User: A terminal glycine carries the sulfur in the molybdopterin synthase sulfur carrier subunit. That protein, from Pseudomonadota, is my target, and the binder is an antibody Fv.

Target: MIQLRYFASLREQLGRDTEAIEPSAGATVAELRAFLCARGEPWAAALAPEQRILAAVNQEMARPDSGVADGDEVAFFPPVTGG

Starting design: VH: EVQLVESGGGLVQPGGSLRLSCAASGFPFEYYYMNWVRQAPGKGLEWVGEIEIGLGDSTTHYAESVKGRFTISRDDSKNSLYLQMNSLKTEDTAVYYCARSDYVFSGKYIRNIGPAPWGQGTTVTVSS VL: DIVMTQTPLSLSVTPGQPASISCKSSQSLLDSDGNTALNWVLQKPGQSPQRLIYEVSNRVSGVPDRFSGSGSGTDFTLKISRVEAEDVGVYYCMQSLGLSTFGQGTKLEIK

The two are predicted to dock like this:
């Protein structure tokens, strides 16, 4: 399973912090995001391509084409300001 | 592997200018806040400033000691960080480090926990 | 700016003995999410700084478990249970709640 985590306002918009999905959902950050959007609301609006959403794979910031494998943790979050 | 390499240090007279560069590799540079930190000879570490990730115009923040004289910029297409230093003073003499910001991905919010890792530094000497 | 004050500024320790470094901040480092933005950084002789501990007590991967951090609010402590020769260097506390600021540093030497 791929472990998804949601941060900041994205947690509130989706009504959850985490979920597990099957590796067949996608092999890249971009593919996973598209899979989630395809669920319909509230994912479709929250993760729409025009939304500025960043990602991390296993605690490191990731690009849309970054690979994702079974057992990975993938985070989605809006841009955040530093401390 | 994260690498940060500073360059552009040298000798400059008071009132002069100097531009430092930092070449970054091994991470998606455009998604990380970047820092300059300096260390005067025999002294401790002093944070100089930071630049945020951009939405076309990256926000910068500076220590009071350099505000108005130093400008941080970045070129994400070149994976490069810059420090433009103007109106230099003898107290600006230091080793200047480029440092990436580090993040914690837990709890409700991503947290910036400050500079790490660090480059090897470039030396600036301001002397007449 | 948040001022960070370290004591002592210099520490000479017999190998195998414990060491303790105190750090005090001019204001609470507790954020609105309940995390405390206090970090410890080591600069070994001739090297660039490296993070040892983040958010008070979390060791960075590869940092030996003889290093421990504690504290809350404005008062923090770094402890080394048994000092080894490789531990020499200057230790800084650093806050990441606001714009980063460092303590003055504590130089650790072996007696």
């Amino acid at each position: 399973m791929i472990q998804l985590r949601y941060f900041a306002s994205l947690r509130e918009q989706l009504g959850r912090d985490t979920e597990a999905i099957e590796p067949s959902a996608g092999a890249t950050v971009a593919e996973l995001r598209a899979f989630l959007c395809a669920r319909g609301e509230p994912w479709a609006a929250a993760l729409a391509p025009e939304q500025r959403i960043l990602a991390a794979v296993n605690q490191e910031m990731a690009r849309p084409d970054s690979g994702v494998a079974d057992g990975d943790e993938v985070a989605f979050f809006p841009p955040v300001t530093g401390g | 592997e994260v690498q940060l390499v500073e360059s552009g240090g040298g000798l400059v007279q008071p009132g002069g200018s100097l531009r430092l560069s930092c070449a970054a590799s091994g991470f998606p540079f455009e998604y990380y806040y970047m820092n300059w930190v300096r260390q005067a000879p025999g002294k401790g570490l002093e944070w100089v400033g930071e630049i945020e990730i951009g939405l076309g115009d990256s926000t910068t923040h500076y220590a009071e000691s350099v505000k108005g004289r130093f400008t941080i910029s970045r070129d994400d297409s070149k994976n490069s960080l810059y420090l433009q230093m103007n109106s230099l003073k003898t107290e600006d003499t230091a080793v200047y480090y480029c440092a990436r910001s580090d993040y914690v991905f837990s709890g409700k919010y991503i947290r910036n926990i400050g500079p790490a890792p660090w480059g090897q530094g470039t030396t600036v000497t301001v002397s007449s | 700016d948040i001022v960070m004050t370290q004591t002592p500024l210099s520490l000479s320790v017999t190998p195998g003995q414990p060491a303790s470094i105190s750090c005090k901040s001019s204001q609470s480092l507790l954020d609105s999410d309940g995390n405390t933005a206090l970090n410890w950084v080591l600069q070994k002789p001739g090297q660039s700084p490296q993070r040892l501990i983040y958010e008070v007590s979390n060791r960075v991967s590869g940092v030996p478990d003889r290093f421990s951090g504690s504290g809350s609010g404005t008062d923090f402590t770094l402890k080394i249970s048994r000092v080894e020769a490789e531990d020499v260097g200057v230790y800084y506390c650093m806050q990441s709640l606001g714009l980063s600021t460092f303590g003055q540093g504590t130089k650790l030497e072996i007696k």

How are the candidates judged?

Model: Each is compared with the parent, the best design so far. Every structure and every effect on binding comes from a computational prediction, not a measurement. Numbering runs sequentially along each chain rather than following an antibody scheme.

User: Does combining VH E30Q, L55Q and S106V gain or lose affinity?

Model: It is predicted to lose a great deal. In the parent, VH Glu30 forms a salt bridge with target Arg63, VH Leu55 rests against target Arg52, and VH Ser106 grazes target Arg5 and Phe7. The candidate cannot be placed reliably, so its contacts are unknown, and no single substitution can take the blame.

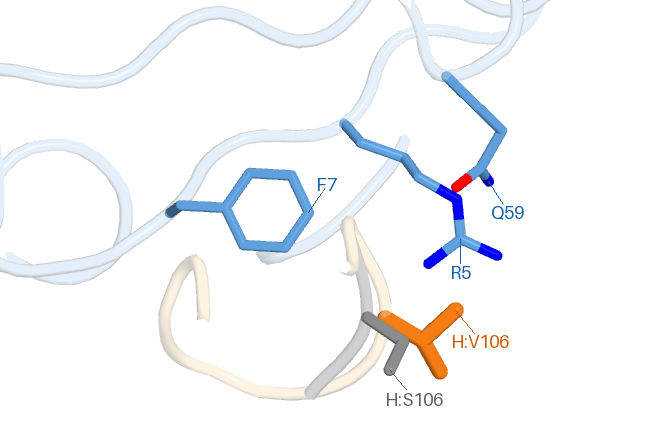
VH S106V, with the old side chain gray, the new one orange, and target Arg5, Phe7 and Gln59 blue. These views use one predicted model apiece and draw its polar contacts as dashes; the description keeps to bonds found in a majority of the models.

User: How does VH N112L change binding?

Model: It boosts predicted binding and is carried forward. Asn112, in CDR-H3, only brushes target Gly82, whereas leucine settles against target Val80, a plausible hydrophobic match. VH Tyr103 also reaches that valine, and VH Ile53 meets target Pro79. The candidate improves despite losing a hydrogen bond and a salt bridge to target Glu60.

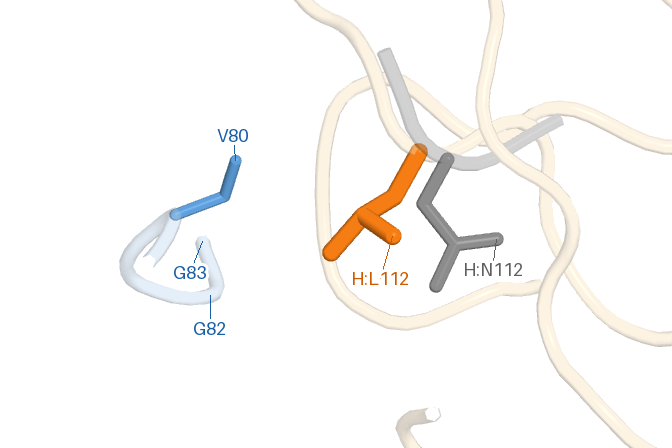
VH N112L with target Val80, Gly82 and Gly83.

User: Is binding stronger or weaker with VH E52K?

Model: Weaker in the prediction, so the parent stays. Glu52, in CDR-H2, hydrogen-bonds to the backbone of target Gly82. Lysine finds no lasting partner, and VH Tyr33 also lets go of that glycine. Reversing the charge seems to loosen the hold on the target's tail.

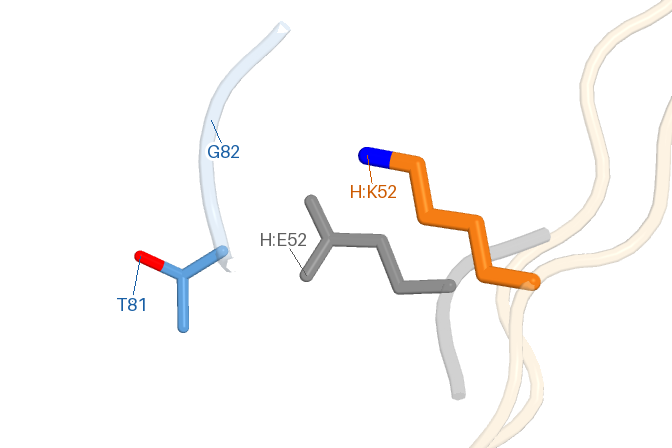
VH E52K with target Thr81 and Gly82.

User: Does VH Y32P count as a gain-of-binding substitution?

Model: No, a large loss is predicted, and it is dropped. Tyr32, in CDR-H1, lies against target Met61; with proline, no dependable binding arrangement emerges. Proline removes the aromatic ring and restricts the backbone, and either could matter.

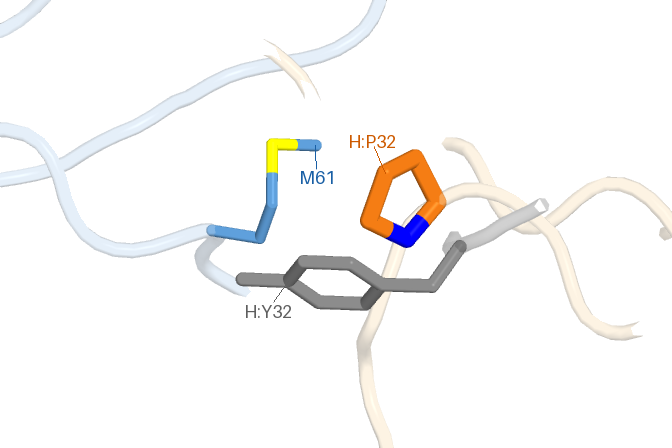
VH Y32P beside target Met61.

User: Are VH K108Y, Y109I and I110M together affinity-enhancing, affinity-reducing or neutral?

Model: Strongly affinity-reducing, as computed, so none is kept. VH Tyr108 replaces lysine's glancing contacts with packing on target Arg11 and a backbone hydrogen bond to target Ala8. VH position 109 stays peripheral. VH Met110 retains isoleucine's contacts with target Phe77 and Val80 but loses Phe7, and VH Phe105 loses its backbone bond to target Arg5. Those losses may outweigh the gains, though the substitutions cannot be separated here.

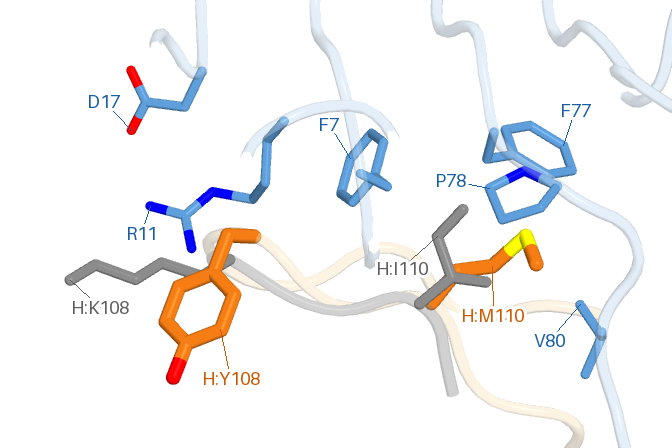
VH I110M and K108Y with target Phe7, Arg11, Asp17, Phe77, Pro78 and Val80.

User: Does VH Y33L gain or lose affinity against the parent?

Model: Neither, by prediction, and tyrosine stays. VH Tyr33 hydrogen-bonds to the backbone of target Val80 and Gly82 and leans on Thr81 and Gly82, while leucine merely skims that glycine. The contacts do not explain why giving up so much costs so little.

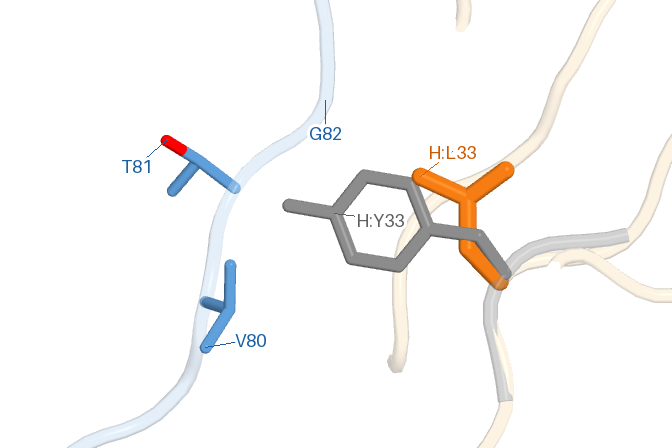
VH Y33L with target Val80, Thr81 and Gly82.

User: Briefly, what does VH F105R do to binding?

Model: It severely erodes modelled binding and is discarded. Phe105, in CDR-H3, nestles among target Phe7, Ala56, Gln59 and Phe77. The arginine candidate has no trustworthy placement, probably because this largely nonpolar patch suits an aromatic ring far better than a charge.

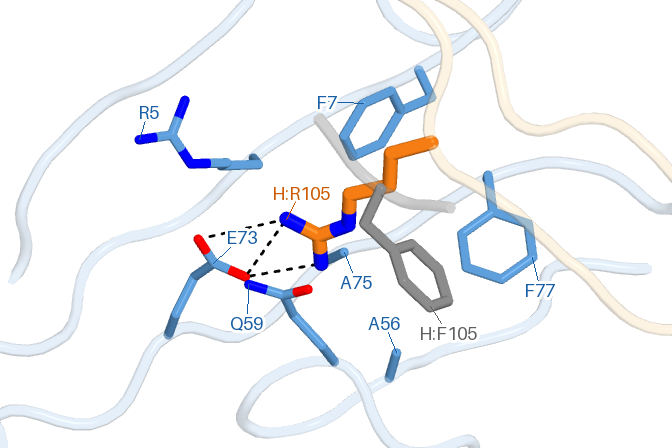
VH F105R with target residues including Phe7, Ala56, Gln59 and Phe77.

User: Which word fits VH I110V, stronger or weaker?

Model: Stronger, as predicted, making this the new parent. Valine is one carbon smaller yet touches the same target residues, Phe7, Phe77 and Val80. Nearby, VH Lys108 gains a backbone hydrogen bond with target Ala8, though it also approaches the like-charged target Arg11, and two contacts elsewhere lapse. The smaller side chain may let the loop sit better, but the contacts give no clear explanation.

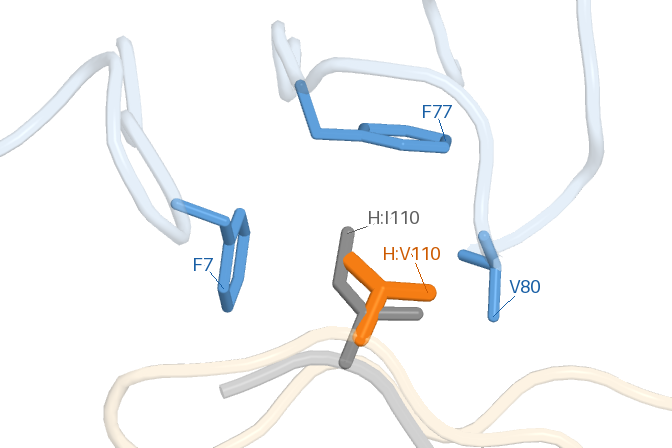
VH I110V with target Phe7, Phe77 and Val80.

User: Should VH G56L be considered a gain-of-binding candidate?

Model: Yes, it gains predicted binding and becomes the parent. Glycine at this CDR-H2 position has no consistent target contact. Leucine reaches target Pro79 and Thr81, while neighbouring VH Leu55 picks up target Leu54. The benefit likely comes from covering more nonpolar surface where the target's tail begins.

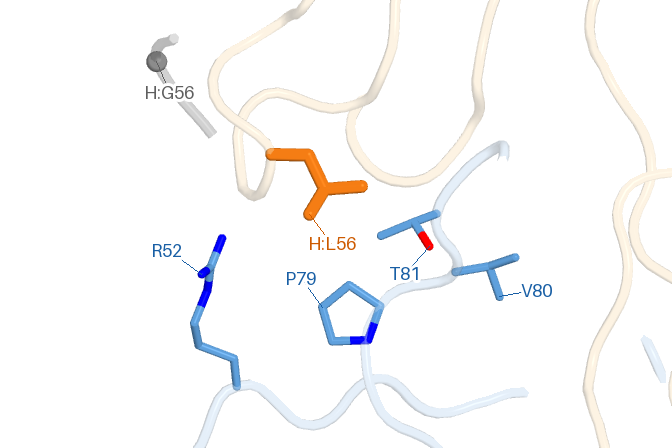
VH G56L, with the old binder laid onto the new pose, beside target Arg52, Pro79, Val80 and Thr81.

User: How would you categorise VH L55M and G107D combined with VL S96I?

Model: Affinity-enhancing in the model, and all three carry forward. VH Met55 keeps leucine's backbone bond to target Arg52 and its contacts with target Leu54 and Pro79, and adds packing against that arginine. VH Asp107 makes a backbone hydrogen bond to target Arg5, which glycine only grazed. VL Ile96 brushes target Gly83, where serine had no steady contact. Elsewhere, a backbone bond to target Arg5 passes from VH Phe105 to Ser106, and VH Tyr32 loses its bond to target Met61. The credit belongs to the set.

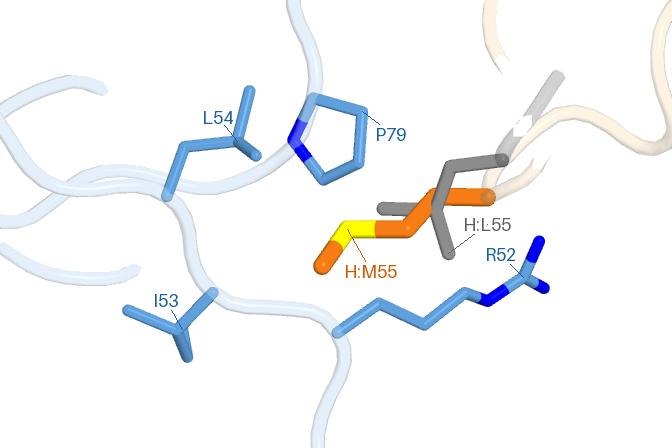
VH L55M with target Arg52, Ile53, Leu54 and Pro79.

User: Is affinity gained or lost with VH Y103E?

Model: Predicted affinity falls sharply, so the parent stands. Tyr103, in CDR-H3, spans target Met61 and Val80, whereas glutamate hardly reaches the methionine. A short, charged side chain appears ill suited to bridging two hydrophobic residues, even with the bond from VH Tyr33 to target Gly82 restored.

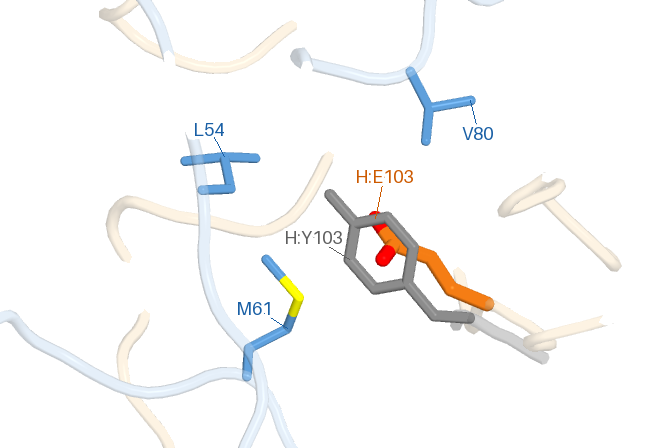
VH Y103E with target Leu54, Met61 and Val80.

User: How does VH Y109I alone change binding?

Model: It leaves computed binding about as it is and is not adopted. Tyrosine just skims target Phe7, and isoleucine skims target Phe7 and Ala8. This suggests the earlier triple's loss owes more to VH K108Y or I110M, although the parent differs.

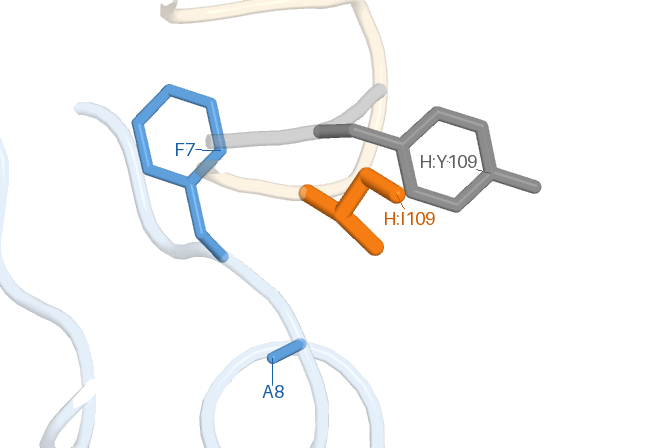
VH Y109I with target Phe7 and Ala8.

User: Stronger or weaker with VH S106D?

Model: Neither; the prediction is about equal, and serine remains. Both residues make a backbone hydrogen bond to target Arg5. A main-chain interaction can survive a side-chain swap, and the added negative charge finds no salt bridge.

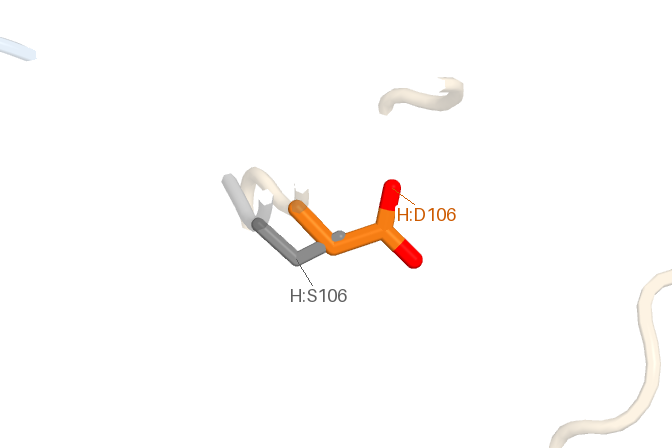
VH S106D, with no target residue close enough to be drawn.

User: Is VH I53E a gain-of-binding substitution?

Model: No, it is expected to lose binding heavily and is set aside. Ile53, in CDR-H2, presses against target Leu54. Glutamate gives that up for faint contact with target Pro79 and Val80, and VH Met55 loses its packing on that proline. A charge here probably disrupts the loop's hydrophobic cluster.

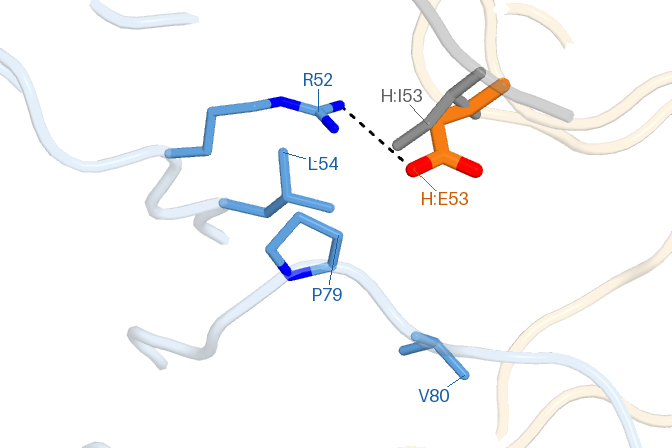
VH I53E with target Arg52, Leu54, Pro79 and Val80.

User: Which category fits VH Y32D: enhancing, reducing or neutral?

Model: Affinity-reducing, by prediction, so tyrosine is retained. Its ring lies against target Met61, which aspartate scarcely touches. Since proline also fares poorly here, the position seems to favor a large side chain that can cover the methionine.

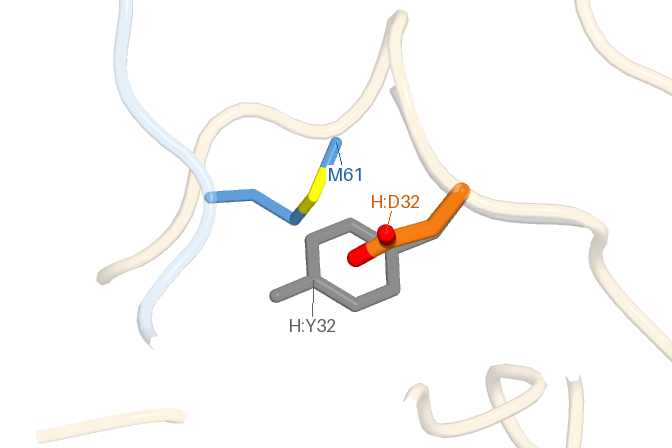
VH Y32D beside target Met61.

User: Does VH P28M lose or gain affinity?

Model: It loses modelled affinity and is not kept. Pro28, in CDR-H1, contacts target Met61 and Arg63, while methionine holds only the arginine. The compact proline ring may fit better or help shape the loop.

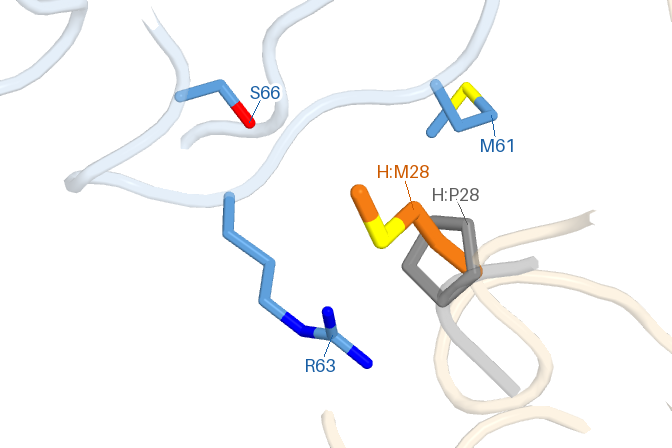
VH P28M with target Met61, Arg63 and Ser66.

User: Which design comes out best overall?

Model: The one carrying VH L55M, G56L, G107D, I110V and N112L with VL S96I. It is predicted to bind far better than the starting design, with a confidently modelled interface.

Final design: VH: EVQLVESGGGLVQPGGSLRLSCAASGFPFEYYYMNWVRQAPGKGLEWVGEIEIGMLDSTTHYAESVKGRFTISRDDSKNSLYLQMNSLKTEDTAVYYCARSDYVFSDKYVRLIGPAPWGQGTTVTVSS VL: DIVMTQTPLSLSVTPGQPASISCKSSQSLLDSDGNTALNWVLQKPGQSPQRLIYEVSNRVSGVPDRFSGSGSGTDFTLKISRVEAEDVGVYYCMQILGLSTFGQGTKLEIK

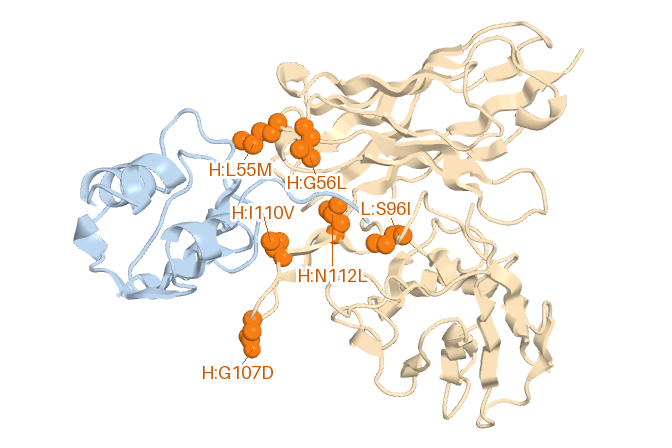
The whole final complex, with the target pale blue, the binder pale orange and side chains that differ from the start as orange spheres.

User: What does this target want from a binder?

Model: The predictions favor broad hydrophobic coverage by the VH loops. In CDR-H3, that means aromatic Phe105 against target Phe7 and Phe77, and VH Tyr103 across target Met61 and Val80. Compact VH Val110 and aliphatic VH Leu112 also cover that valine.

In CDR-H2, they favor nonpolar Ile53, Met55 and Leu56 over target Leu54 and Pro79, with glutamate rather than lysine at VH position 52. In CDR-H1, they favor Pro28 and Tyr32 against target Met61. VH Tyr31 packs alongside and VH Glu30 pairs with target Arg63, though neither is tested alone.

VH positions 33, 106 and 109 tolerate the substitutions tried singly. The main things to avoid, on these predictions, are charges replacing the packing side chains at VH positions 32, 53, 103 and 105, and proline at VH position 32.